Target, kynurenine formamidase from Desulfovibrionaceae: MQTIDLSHTIRTGMPVFPGDETPNVRRTHFVKKHGFAQTALTLTTHAGTHVDAAAHLFLDAPTLDGLGPDNFTGWGAVLDLTALTTPLIDQPALASLADIDSLDFALLHTGWDRHWNTDRYYRDFPTLTQTAARFLAGLGLKGVGVDTPSPDPVDSHDLPAHRILFDHGLTIVENLTRLGDLPSESFIFCCLPLKIADGEASPCRAVGIAL

Starting binder, a nanobody of 126 residues: EVQLVESGGGLVQPGGSLRLSCAASGRLLFTIILAWFRQAPGQEREFVAGITRWSGEELYADSVRGRFTNSRDNSKNTLYLQMNSLRAEDTAVYYCAAIERLVRRGRITKEDVAYWGQGTLVTVSS

The predicted pose of the binder on its target:
């Protein structure tokens, strides 16, 4: 069993979605001075690698703490999209996912995570067309993961890909990394959130487990 | 638990119209689609129409395309099915259904349904 870490480090000053508050990671107690170490965190629920629930967009929808942990584990597959020449992920590029039985999480490997910690990360990243989002929503998945800031453009007002995916009961995992290190065959994907009261999103330690 | 109560069934002539209602109550938090199914005598329950709970996207079986329209009121707890241009083959018991997850690609079937209503009979006869 090999576990592959698909998560970015949360640190003070790391990149955030435009308009979001930046994380603060502050050591408050030190082993030499206090006999133990302790750190205070200030961050949004959308900091770093994180999982979104439908409550992100819909008032009468489940929050993460109301979803059982089986919603955040399952069979994963990675789809290599690194050869795309356009900023749009359309349904034909996703077609092979329909051939996978018992799939719970589709992870879309665009390679965009190479821009992490740069201005470029939040500009012109690949996003889903509405047709692509509807295709994914029809596959019986628990969720979709991306190595980009979002499945919708940064300047989107309506977030149509989010809305389509949530309408069909899916969660969305954003800011993944190292998707290229995952096996081409099935693996177990985990994106368990912190159990935050009424949380519409949460940082998670996203992992792939090769059996 | 979700409770679903259908009403509006009855006898109608071919080419006629009928409007069904479904009052949904209880624990709807996990419901993603409210739907109509129907069962003709001797047949399996089949999907007719549905609407996504949050964005209101409308879904239809091919057999009713262009003839049936589903909708809901602003309370989000009542589902309607407007049935126009009715045919004898539309005769069935119509069931309201609550779906909490979709288990397979692209097609909604009775296996996706978490909760059923009791049904309302629609008879189309001359």
């Amino acid at each position: 069993m090999q576990t592959i870490d698909l998560s970015h480090t949360i640190r003070t000053g790391m990149p955030v979605f435009p308009g979001d508050e930046t994380p603060n990671v502050r050591r408050t107690h030190f082993v030499k001075k206090h006999g133990f170490a302790q750190t205070a965190l200030t961050l949004t629920t959308h900091a770093g690698t994180h999982v979104d629930a439908a409550a992100h967009l819909f008032l009468d929808a489940p929050t993460l703490d109301g979803l059982g942990p089986d919603n955040f584990t399952g069979w994963g597959a990675v789809l290599d999209l690194t050869a795309l020449t356009t900023p749009l992920i359309d349904q034909p590029a996703l077609a092979s996912l329909a051939d996978i039985d018992s799939l719970d999480f589709a992870l879309l490997h665009t390679g965009w995570d190479r821009h992490w910690n740069t201005d470029r990360y939040y500009r012109d990243f690949p996003t889903l067309t509405q047709t692509a989002a509807r295709f994914l929503a029809g596959l019986g998945l628990k969720g979709v993961g991306v190595d980009t800031p979002s499945p919708d453009p940064v300047d989107s007002h309506d977030l149509p890909a989010h809305r389509i995916l949530f309408d069909h009961g899916l969660t969305i995992v954003e800011n993944l990394t190292r998707l290229g290190d995952l096996p081409s065959e099935s693996f177990i994907f985990c994106c368990l959130p912190l159990k935050i009261a009424d949380g519409e999103a949460s940082p998670c330690r996203a992992v792939g487990i090769a059996l | 638990e979700v409770q679903l109560v259908e009403s509006g069934g009855g006898l109608v002539q071919p080419g006629g119209s009928l409007r069904l209602s479904c009052a949904a109550s209880g624990r709807l938090l996990f419901t993603i689609i409210l739907a109509w199914f129907r069962q003709a005598p001797g047949q399996e329950r089949e999907f007719v129409a549905g609407i996504t709970r949050w964005s209101g996207e409308e879904l239809y079986a091919d057999s009713v395309r262009g003839r049936f329209t589903n909708s809901r009121d602003n309370s989000k707890n009542t589902l309607y099915l407007q049935m126009n241009s009715l045919r004898a083959e539309d005769t069935a018991v119509y069931y309201c259904a609550a779906i909490e997850r979709l288990v397979r690609r692209g097609r909604i079937t009775k296996e996706d349904v978490a909760y059923w209503g009791q049904g309302t009979l629609v008879t189309v006869s001359s």

The site combines helices and loops. The nanobody's CDR1 lies against the target's Ala61, Pro62, Leu67 and His168, its CDR2 meets Phe58, Asp60, Arg134 and Asp167, and its CDR3 reaches Ala98, Gly138 and Leu139. Numbering runs sequentially along each chain and follows no antibody scheme.

However plausible they look, all the structures and binding effects here are computed, and none is measured. Each trial mutates the best nanobody so far, the incumbent, and is compared with it.

Trial 1. What follows from mutating arginine 105 to isoleucine? This CDR3 arginine hydrogen-bonds to the backbone of the target's Ala98 and rests against Leu139.

Prediction: Binding is greatly reduced, and no reliable bound structure emerges. Isoleucine is greasy enough for Leu139, but probably lacks both the reach and the hydrogen-bond donor needed at Ala98.

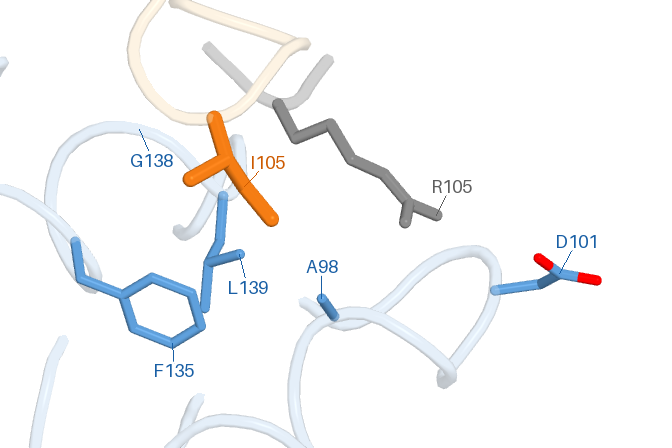
Arginine 105 to isoleucine near the target's Ala98, Asp101 and Leu139, with the old side chain gray, the new one orange and target residues blue. Each close-up shows one of several predicted models, with close polar atoms joined by dashes; the discussion ignores those that don't recur across predictions.

Trial 2. In CDR2, serine 55 hydrogen-bonds to the target's Asp167 through both side chain and backbone. What does mutating it to aspartate do?

Prediction: The complex is strongly destabilized, leaving the nanobody's position uncertain. A carboxylate next to Asp167 would likely be repelled where the hydroxyl could donate a bond.

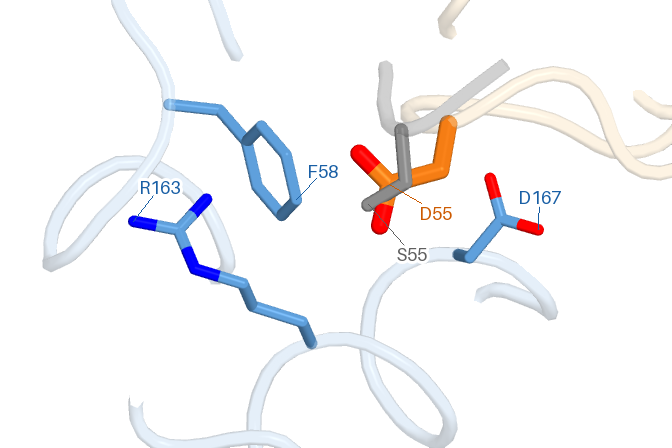
Serine 55 to aspartate, with the target's Phe58, Arg163 and Asp167.

Trial 3. How does leucine 29 to threonine fare, given that this CDR1 leucine leans on the target's Ala61 and Pro62?

Prediction: Binding is improved, and this design becomes the incumbent. Thr29 retains that packing and adds a hydrogen bond to the target's Asp60. Having both a methyl and a hydroxyl seems to suit a spot where a nonpolar patch borders an acid.

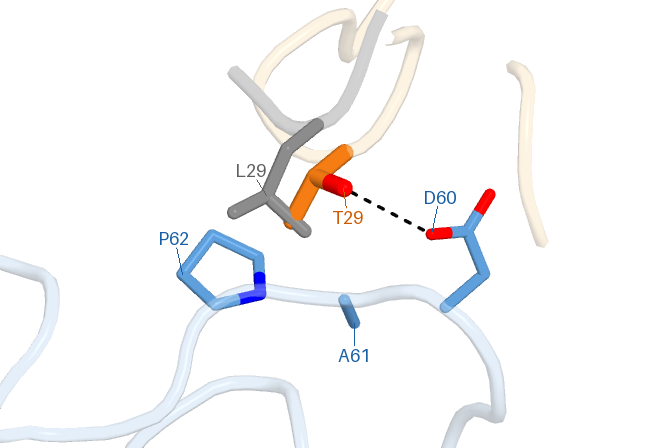
Leucine 29 to threonine beside the target's Asp60, Ala61 and Pro62.

Trial 4. What if CDR3 takes leucine 102 to lysine, valine 103 to threonine, arginine 104 to lysine and arginine 105 to lysine? Leu102 contacts the target's His168, while Val103 and Arg104 graze Gly140 and Gly138, respectively. Arg105 bonds to the backbone of Ala98 and Ile100 and lies along Leu139.

Prediction: The set is advantageous and is carried forward. Lys105 preserves the arginine's contacts, as a long, positive side chain can, while binder residues 102 to 104 only skim Gly140. The contacts do not explain the gain, and no single mutation can be credited.

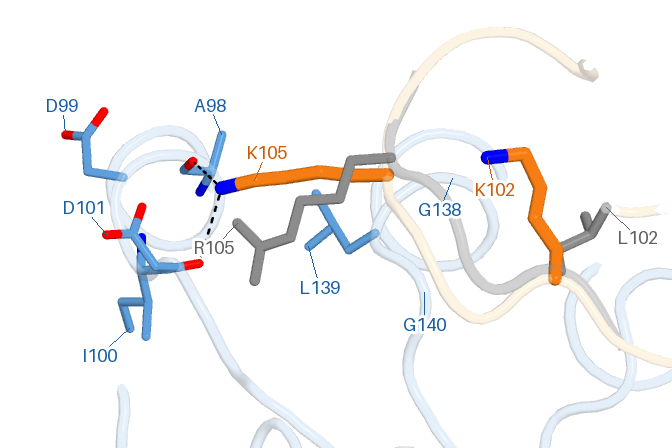
Arginine 105 to lysine and leucine 102 to lysine, with the target's Ala98 to Asp101 and Gly138 to Gly140.

Trial 5. What comes of threonine 29 to arginine, phenylalanine 30 to proline, isoleucine 32 to leucine and arginine 53 to glycine? Thr29 and Arg53 both bond to the target's Asp60, Arg53 also by a salt bridge. Phe30 covers Pro62, Gly66 and Leu67, and Ile32 meets His168 and Gly169.

Prediction: Together they are highly damaging, and the complex cannot be modelled with confidence. Losing the ring or the salt bridge could be responsible, as could a loop reshaped by proline.

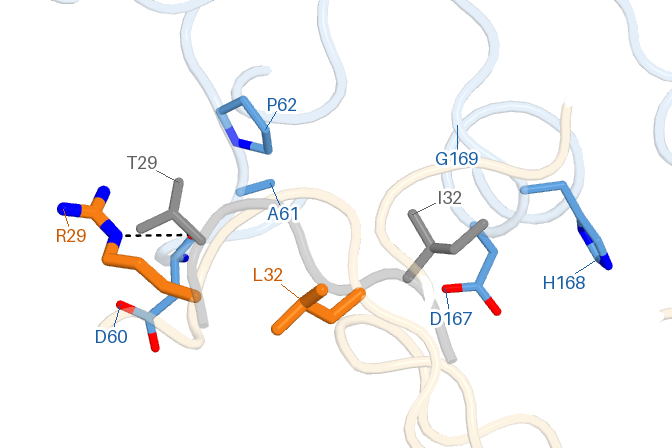
Threonine 29 to arginine and isoleucine 32 to leucine, with the target's Asp60 to Pro62 and Asp167 to Gly169.

Trial 6. What about phenylalanine 30 to threonine alone, replacing the ring that covers the target's Pro62, Gly66 and Leu67?

Prediction: The nanobody binds much more weakly. Thr30 finds no lasting contact, and neighboring Thr29 loses Asp60, Ala61 and Pro62. The broad ring apparently holds this stretch of CDR1 against the target.

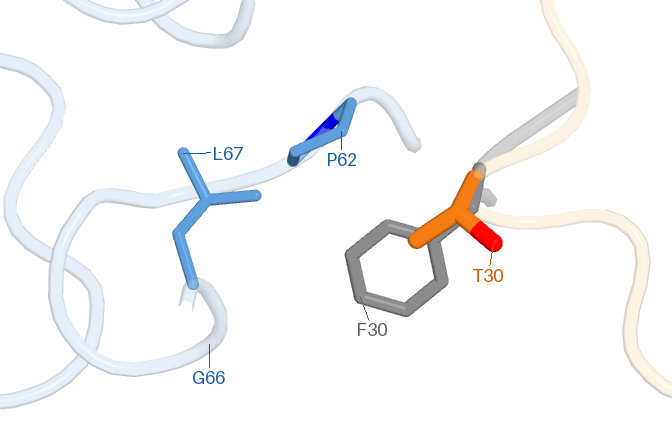
Phenylalanine 30 to threonine, with the target's Pro62, Gly66 and Leu67.

Trial 7. Leucine 28 in CDR1 has no persistent contact with the target. What happens when it becomes isoleucine?

Prediction: The mutation is unfavorable. Ile28 is no more engaged, but Thr29 loses the target's Asp60 and Ala61, and Arg53 loses its bond to the Asp60 backbone. Branching close to the main chain may shift the loop.

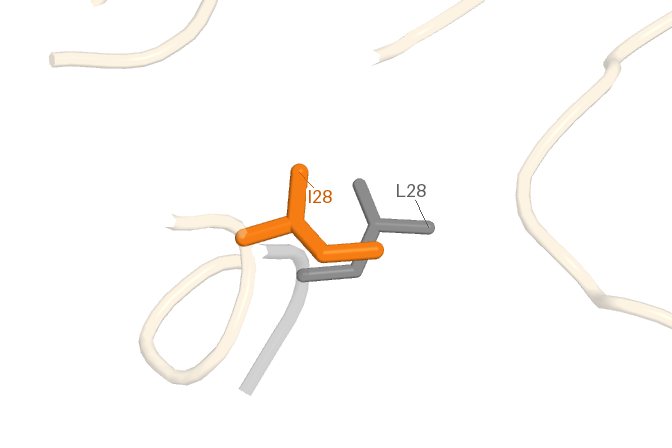
Leucine 28 to isoleucine, with no target residue near enough to draw.

Trial 8. What is the effect of isoleucine 32 to threonine with serine 55 to leucine? Ile32 sits against the target's His168 and Gly169, and Ser55 bonds to Asp167.

Prediction: The pair stabilizes the complex and yields a new incumbent. Thr32 stays on His168. Leu55 keeps the backbone bond to Asp167 and nestles among the target's Phe58, Arg163 and Ile164, a plausible source of the gain, though the mutations are not separated.

Elsewhere, the binder's Trp54 gains a backbone bond to Asp167, Glu57 bonds to His168, and Arg101 bonds to the Gly140 backbone. Trp54 gives up the target's Ala54 and Asp60, and the binder's Gly106 releases Gly138.

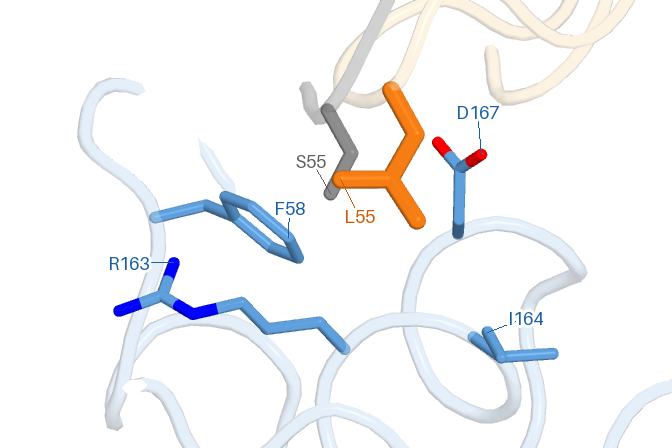
Serine 55 to leucine among the target's Phe58, Arg163, Ile164 and Asp167.

Trial 9. How do threonine 29 to tyrosine, threonine 32 to histidine, lysine 102 to glutamine and threonine 103 to glutamine fare together? Thr29 holds the target's Asp60 to Pro62, Thr32 touches His168, Lys102 now bonds to the Gly138 backbone, and Thr103 brushes Gly140.

Prediction: Binding is sharply reduced. The glutamines keep their predecessors' contacts, but Tyr29, His32 and even Phe30 disengage, and gains in the other loops fail to compensate. This suggests that the larger CDR1 side chains fit poorly, without showing which is at fault.

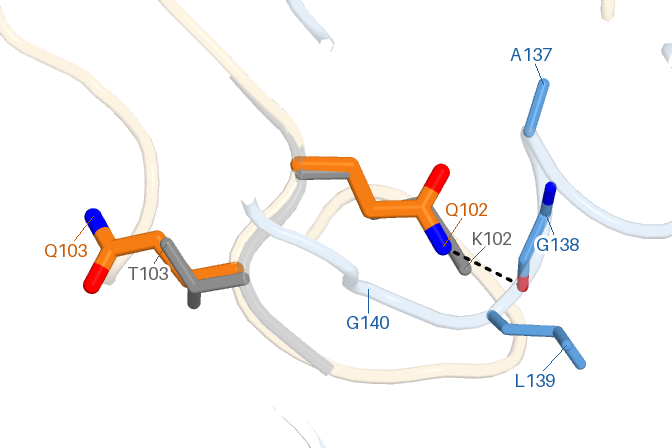
Lysine 102 and threonine 103 to glutamine beside the target's Ala137 to Gly140.

Trial 10. Leucine 55 lies against the target's Phe58, Arg163, Ile164 and Asp167. What does asparagine do in its place?

Prediction: It is very damaging, and no dependable binding mode is found. Asparagine is neutral, so repulsion cannot be the whole story at this position. The largely nonpolar niche seems to accommodate a small serine or a greasy leucine, but neither larger polar group tried.

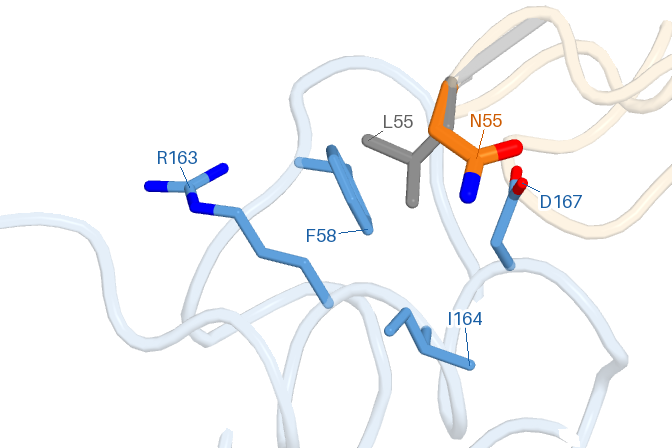
Leucine 55 to asparagine, laid onto the earlier design's pose, with the target's Phe58, Arg163, Ile164 and Asp167.

Trial 11. What results from phenylalanine 30 to tyrosine, which adds a hydroxyl to the ring over the target's Pro62, Gly66 and Leu67?

Prediction: Binding is essentially unchanged, and the incumbent keeps Phe30. Tyr30 makes the same packing contacts and bonds to the Gly66 backbone. The ring seems to be what counts, with the new bond perhaps only repaying the water it displaces.

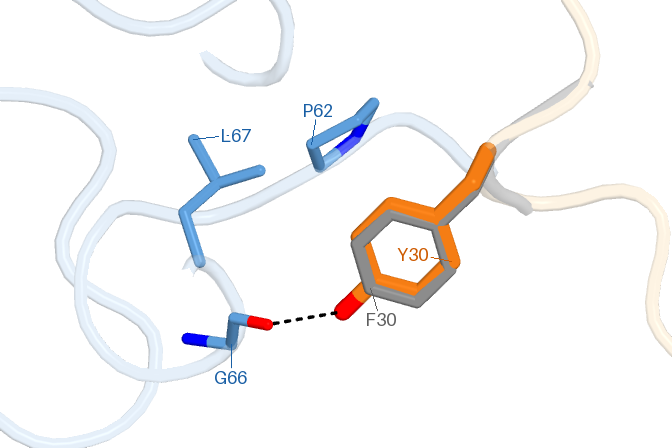
Phenylalanine 30 to tyrosine over the target's Pro62, Gly66 and Leu67.

Trial 12. What does arginine 101 to asparagine do? This CDR3 arginine bonds to the backbone of the target's Gly140 and Leu141 and runs along Leu141, Lys142 and Gly169.

Prediction: The mutation is strongly unfavorable. Asn101 makes no stable contact, probably because it is too short. The binder's Lys102 moves onto Leu141 and Lys142 but loses Gly138, and Trp54 leaves Phe166.

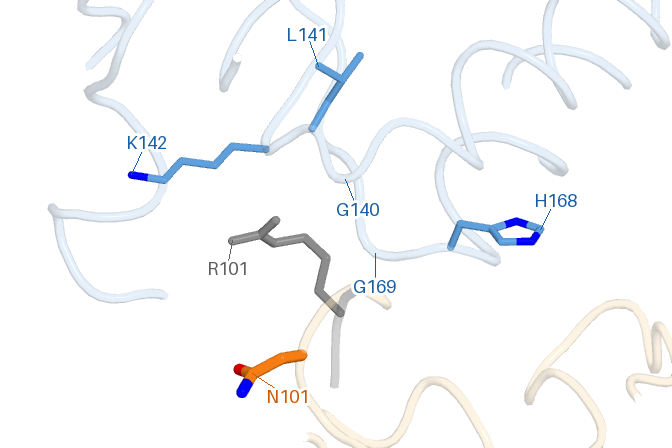
Arginine 101 to asparagine near the target's Gly140, Leu141, Lys142 and Gly169.

Trial 13. And arginine 101 to glutamine, at the same position beside the target's Gly140 and Leu141 backbone?

Prediction: The nanobody binds more weakly, though the drop is smaller than with asparagine. Gln101 just reaches the target's Asn71 and Lys142, and Lys102 again loses Gly138. Extra length may help, but an amide appears unable to replace arginine's charged, hydrogen-bonding tip.

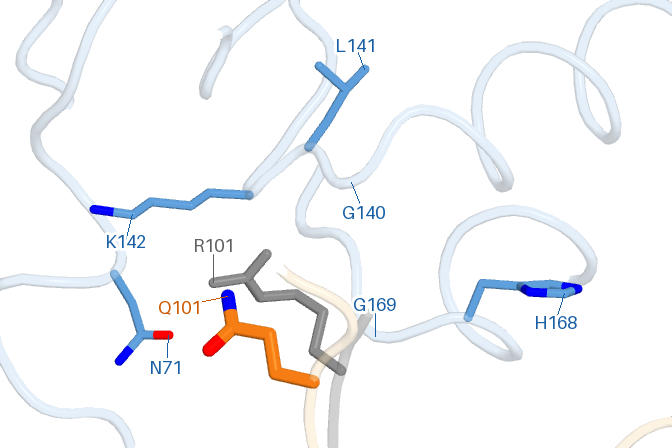
Arginine 101 to glutamine near the target's Asn71, Gly140, Leu141 and Lys142.

Trial 14. How about arginine 53 to tyrosine with threonine 103 to asparagine? Arg53 grips the target's Asp60 by both carboxylate and backbone, while Thr103 skims Gly140.

Prediction: Binding is reduced. Tyr53 only grazes Asp167, and Asn103 remains peripheral. Thr29 also loses its bond to Asp60, Trp54 leaves Phe166, and Arg101 releases Gly140. The missing salt bridge is the likelier cause, although it is not tested alone.

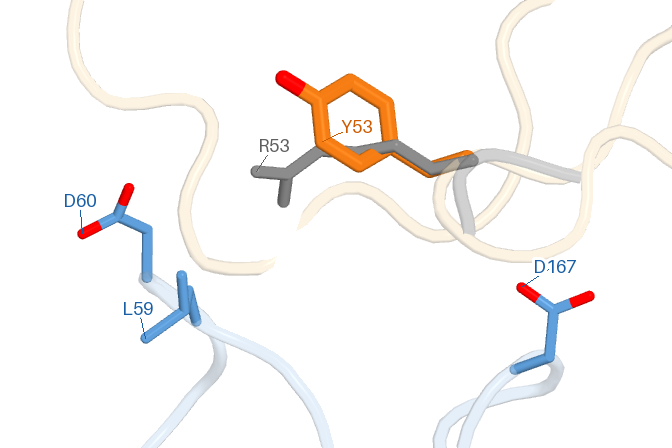
Arginine 53 to tyrosine, with the target's Leu59, Asp60 and Asp167.

Trial 15. Glycine 56 in CDR2 makes only glancing contact with the target's Asp167. What if it becomes isoleucine?

Prediction: The mutation is tolerated but offers no clear gain, so it is not kept. Ile56 is just as marginal, though Thr32 picks up contact with Asp167. The added bulk presumably faces solvent.

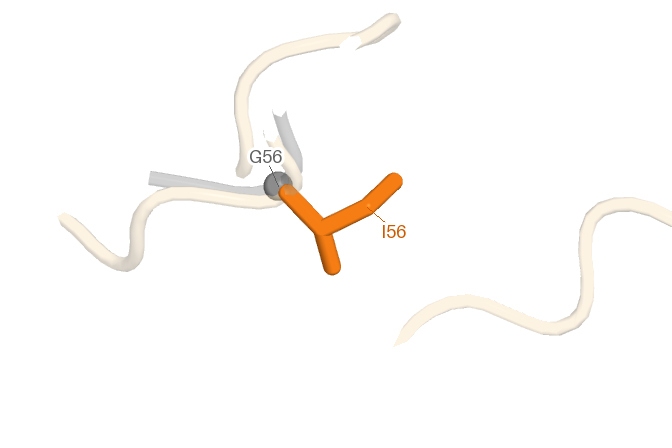
Glycine 56 to isoleucine, with no target residue close enough to show.

Trial 16. What follows from threonine 32 to proline with threonine 52 to leucine? Thr32 touches the target's His168, and Thr52 in CDR2 sits against Asp167 and hydrogen-bonds to it.

Prediction: The complex is greatly destabilized. Pro32 merely brushes Asp167, while Leu52 contacts Asp167 and His168 without a hydrogen bond. Amid other rearrangements, Trp54 loses Phe166 and Arg101 trades Gly140 for Asn71. Covering an acid with hydrocarbon could be costly, as could constraining CDR1 with proline.

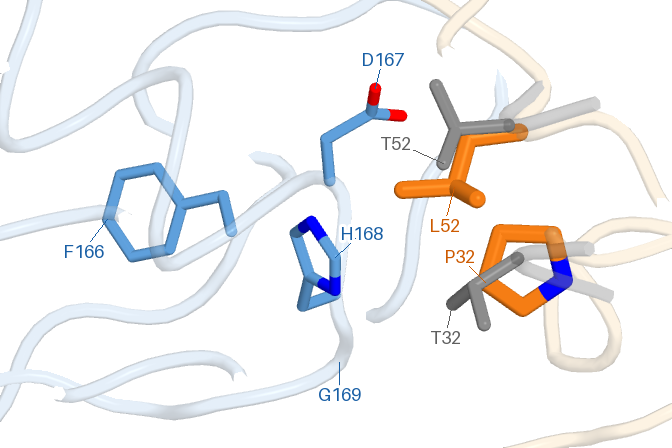
Threonine 52 to leucine and threonine 32 to proline, with the target's Phe166 to Gly169.

Trial 17. What does lysine 105 to asparagine do? The lysine now forms a salt bridge with the target's Asp101, bonds to the Ala98 backbone, and meets Leu139 through packing and a main-chain bond.

Prediction: Binding is far weaker. Asn105 has only a main-chain bond to Gly138. The binder's Lys102 and Lys104 find new contacts, but Thr32, Trp54 and Arg101 each lose ground. Since isoleucine also fares badly here, length and positive charge appear to matter more than polarity or greasiness alone.

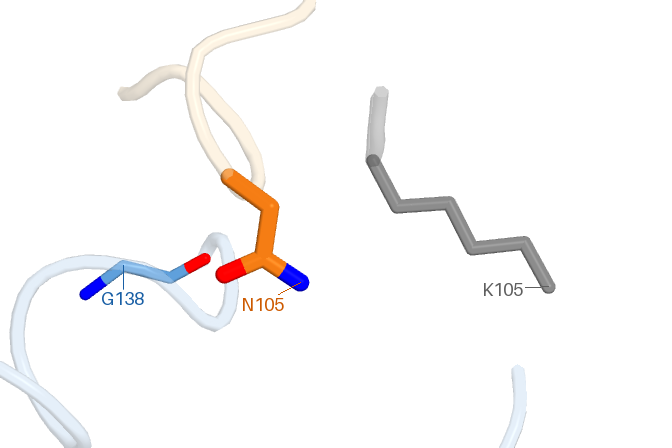
Lysine 105 to asparagine near the target's Gly138, with the old binder laid onto the new pose.

Trial 18. What comes of threonine 29 to tyrosine, glutamate 57 to leucine, lysine 104 to tyrosine and lysine 105 to arginine? Thr29 holds the target's Asp60 to Pro62. Glu57 pairs with Arg134 and bonds to His168, despite lying near the like-charged Asp167. Lys104 skims Gly138 to Gly140, and Lys105 engages Ala98, Asp101 and Leu139.

Prediction: The combination is severely damaging and gives no trustworthy structure. Arg105 serves in earlier designs, so suspicion falls more on the lost Glu57 salt bridge or the bulky tyrosines, but none is isolated.

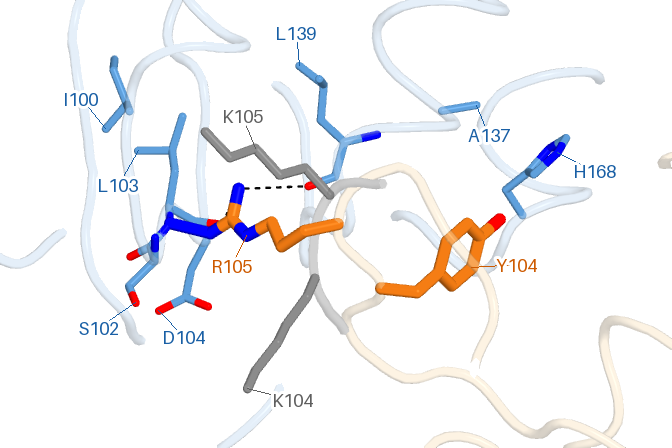
Lysine 105 to arginine and lysine 104 to tyrosine, with target residues including Ile100, Ala137 and Leu139.

The best design overall comes from trial 8. It carries Thr29, Thr32, Leu55, Lys102, Thr103, Lys104 and Lys105, has a confidently modelled interface, and is predicted to bind much more tightly than the starting nanobody.

Final sequence: EVQLVESGGGLVQPGGSLRLSCAASGRLTFTTILAWFRQAPGQEREFVAGITRWLGEELYADSVRGRFTNSRDNSKNTLYLQMNSLRAEDTAVYYCAAIERKTKKGRITKEDVAYWGQGTLVTVSS

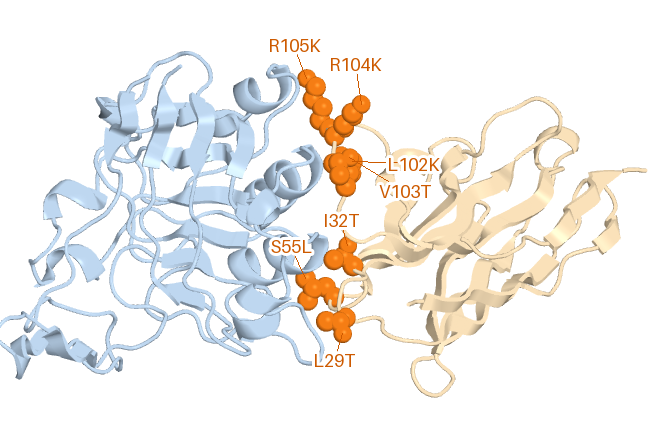
The whole final complex, with the target pale blue, the binder pale orange and side chains that differ from the start as orange spheres.

What does this target want from a binder? In CDR1, the predictions favor an aromatic ring at position 30 over the target's Pro62 and Leu67, and threonine at 29 to reach Asp60. In CDR2, they favor leucine at 55 against Phe58 and Ile164. Beside it, Trp54, never mutated, spans the target's Phe58, Pro62 and Phe166. The binder's Thr52, Arg53 and Glu57 supply polar partners for Asp167, Asp60 and Arg134, respectively, and look worth keeping, though they are changed only in combinations. In CDR3, long, positive side chains are favored: arginine at 101 for the target's Gly140 and Leu141 backbone, and lysine or arginine at 105 for Ala98 and Leu139.

The predictions argue against aspartate or asparagine at binder position 55, shorter neutral residues at 101 or 105, and losing the ring at 30. Less certainly, they disfavor proline in CDR1 and bulky replacements at 29 and 32. Position 56 has room for a larger residue, but position 28 shows that even a side chain clear of the target can influence predicted binding.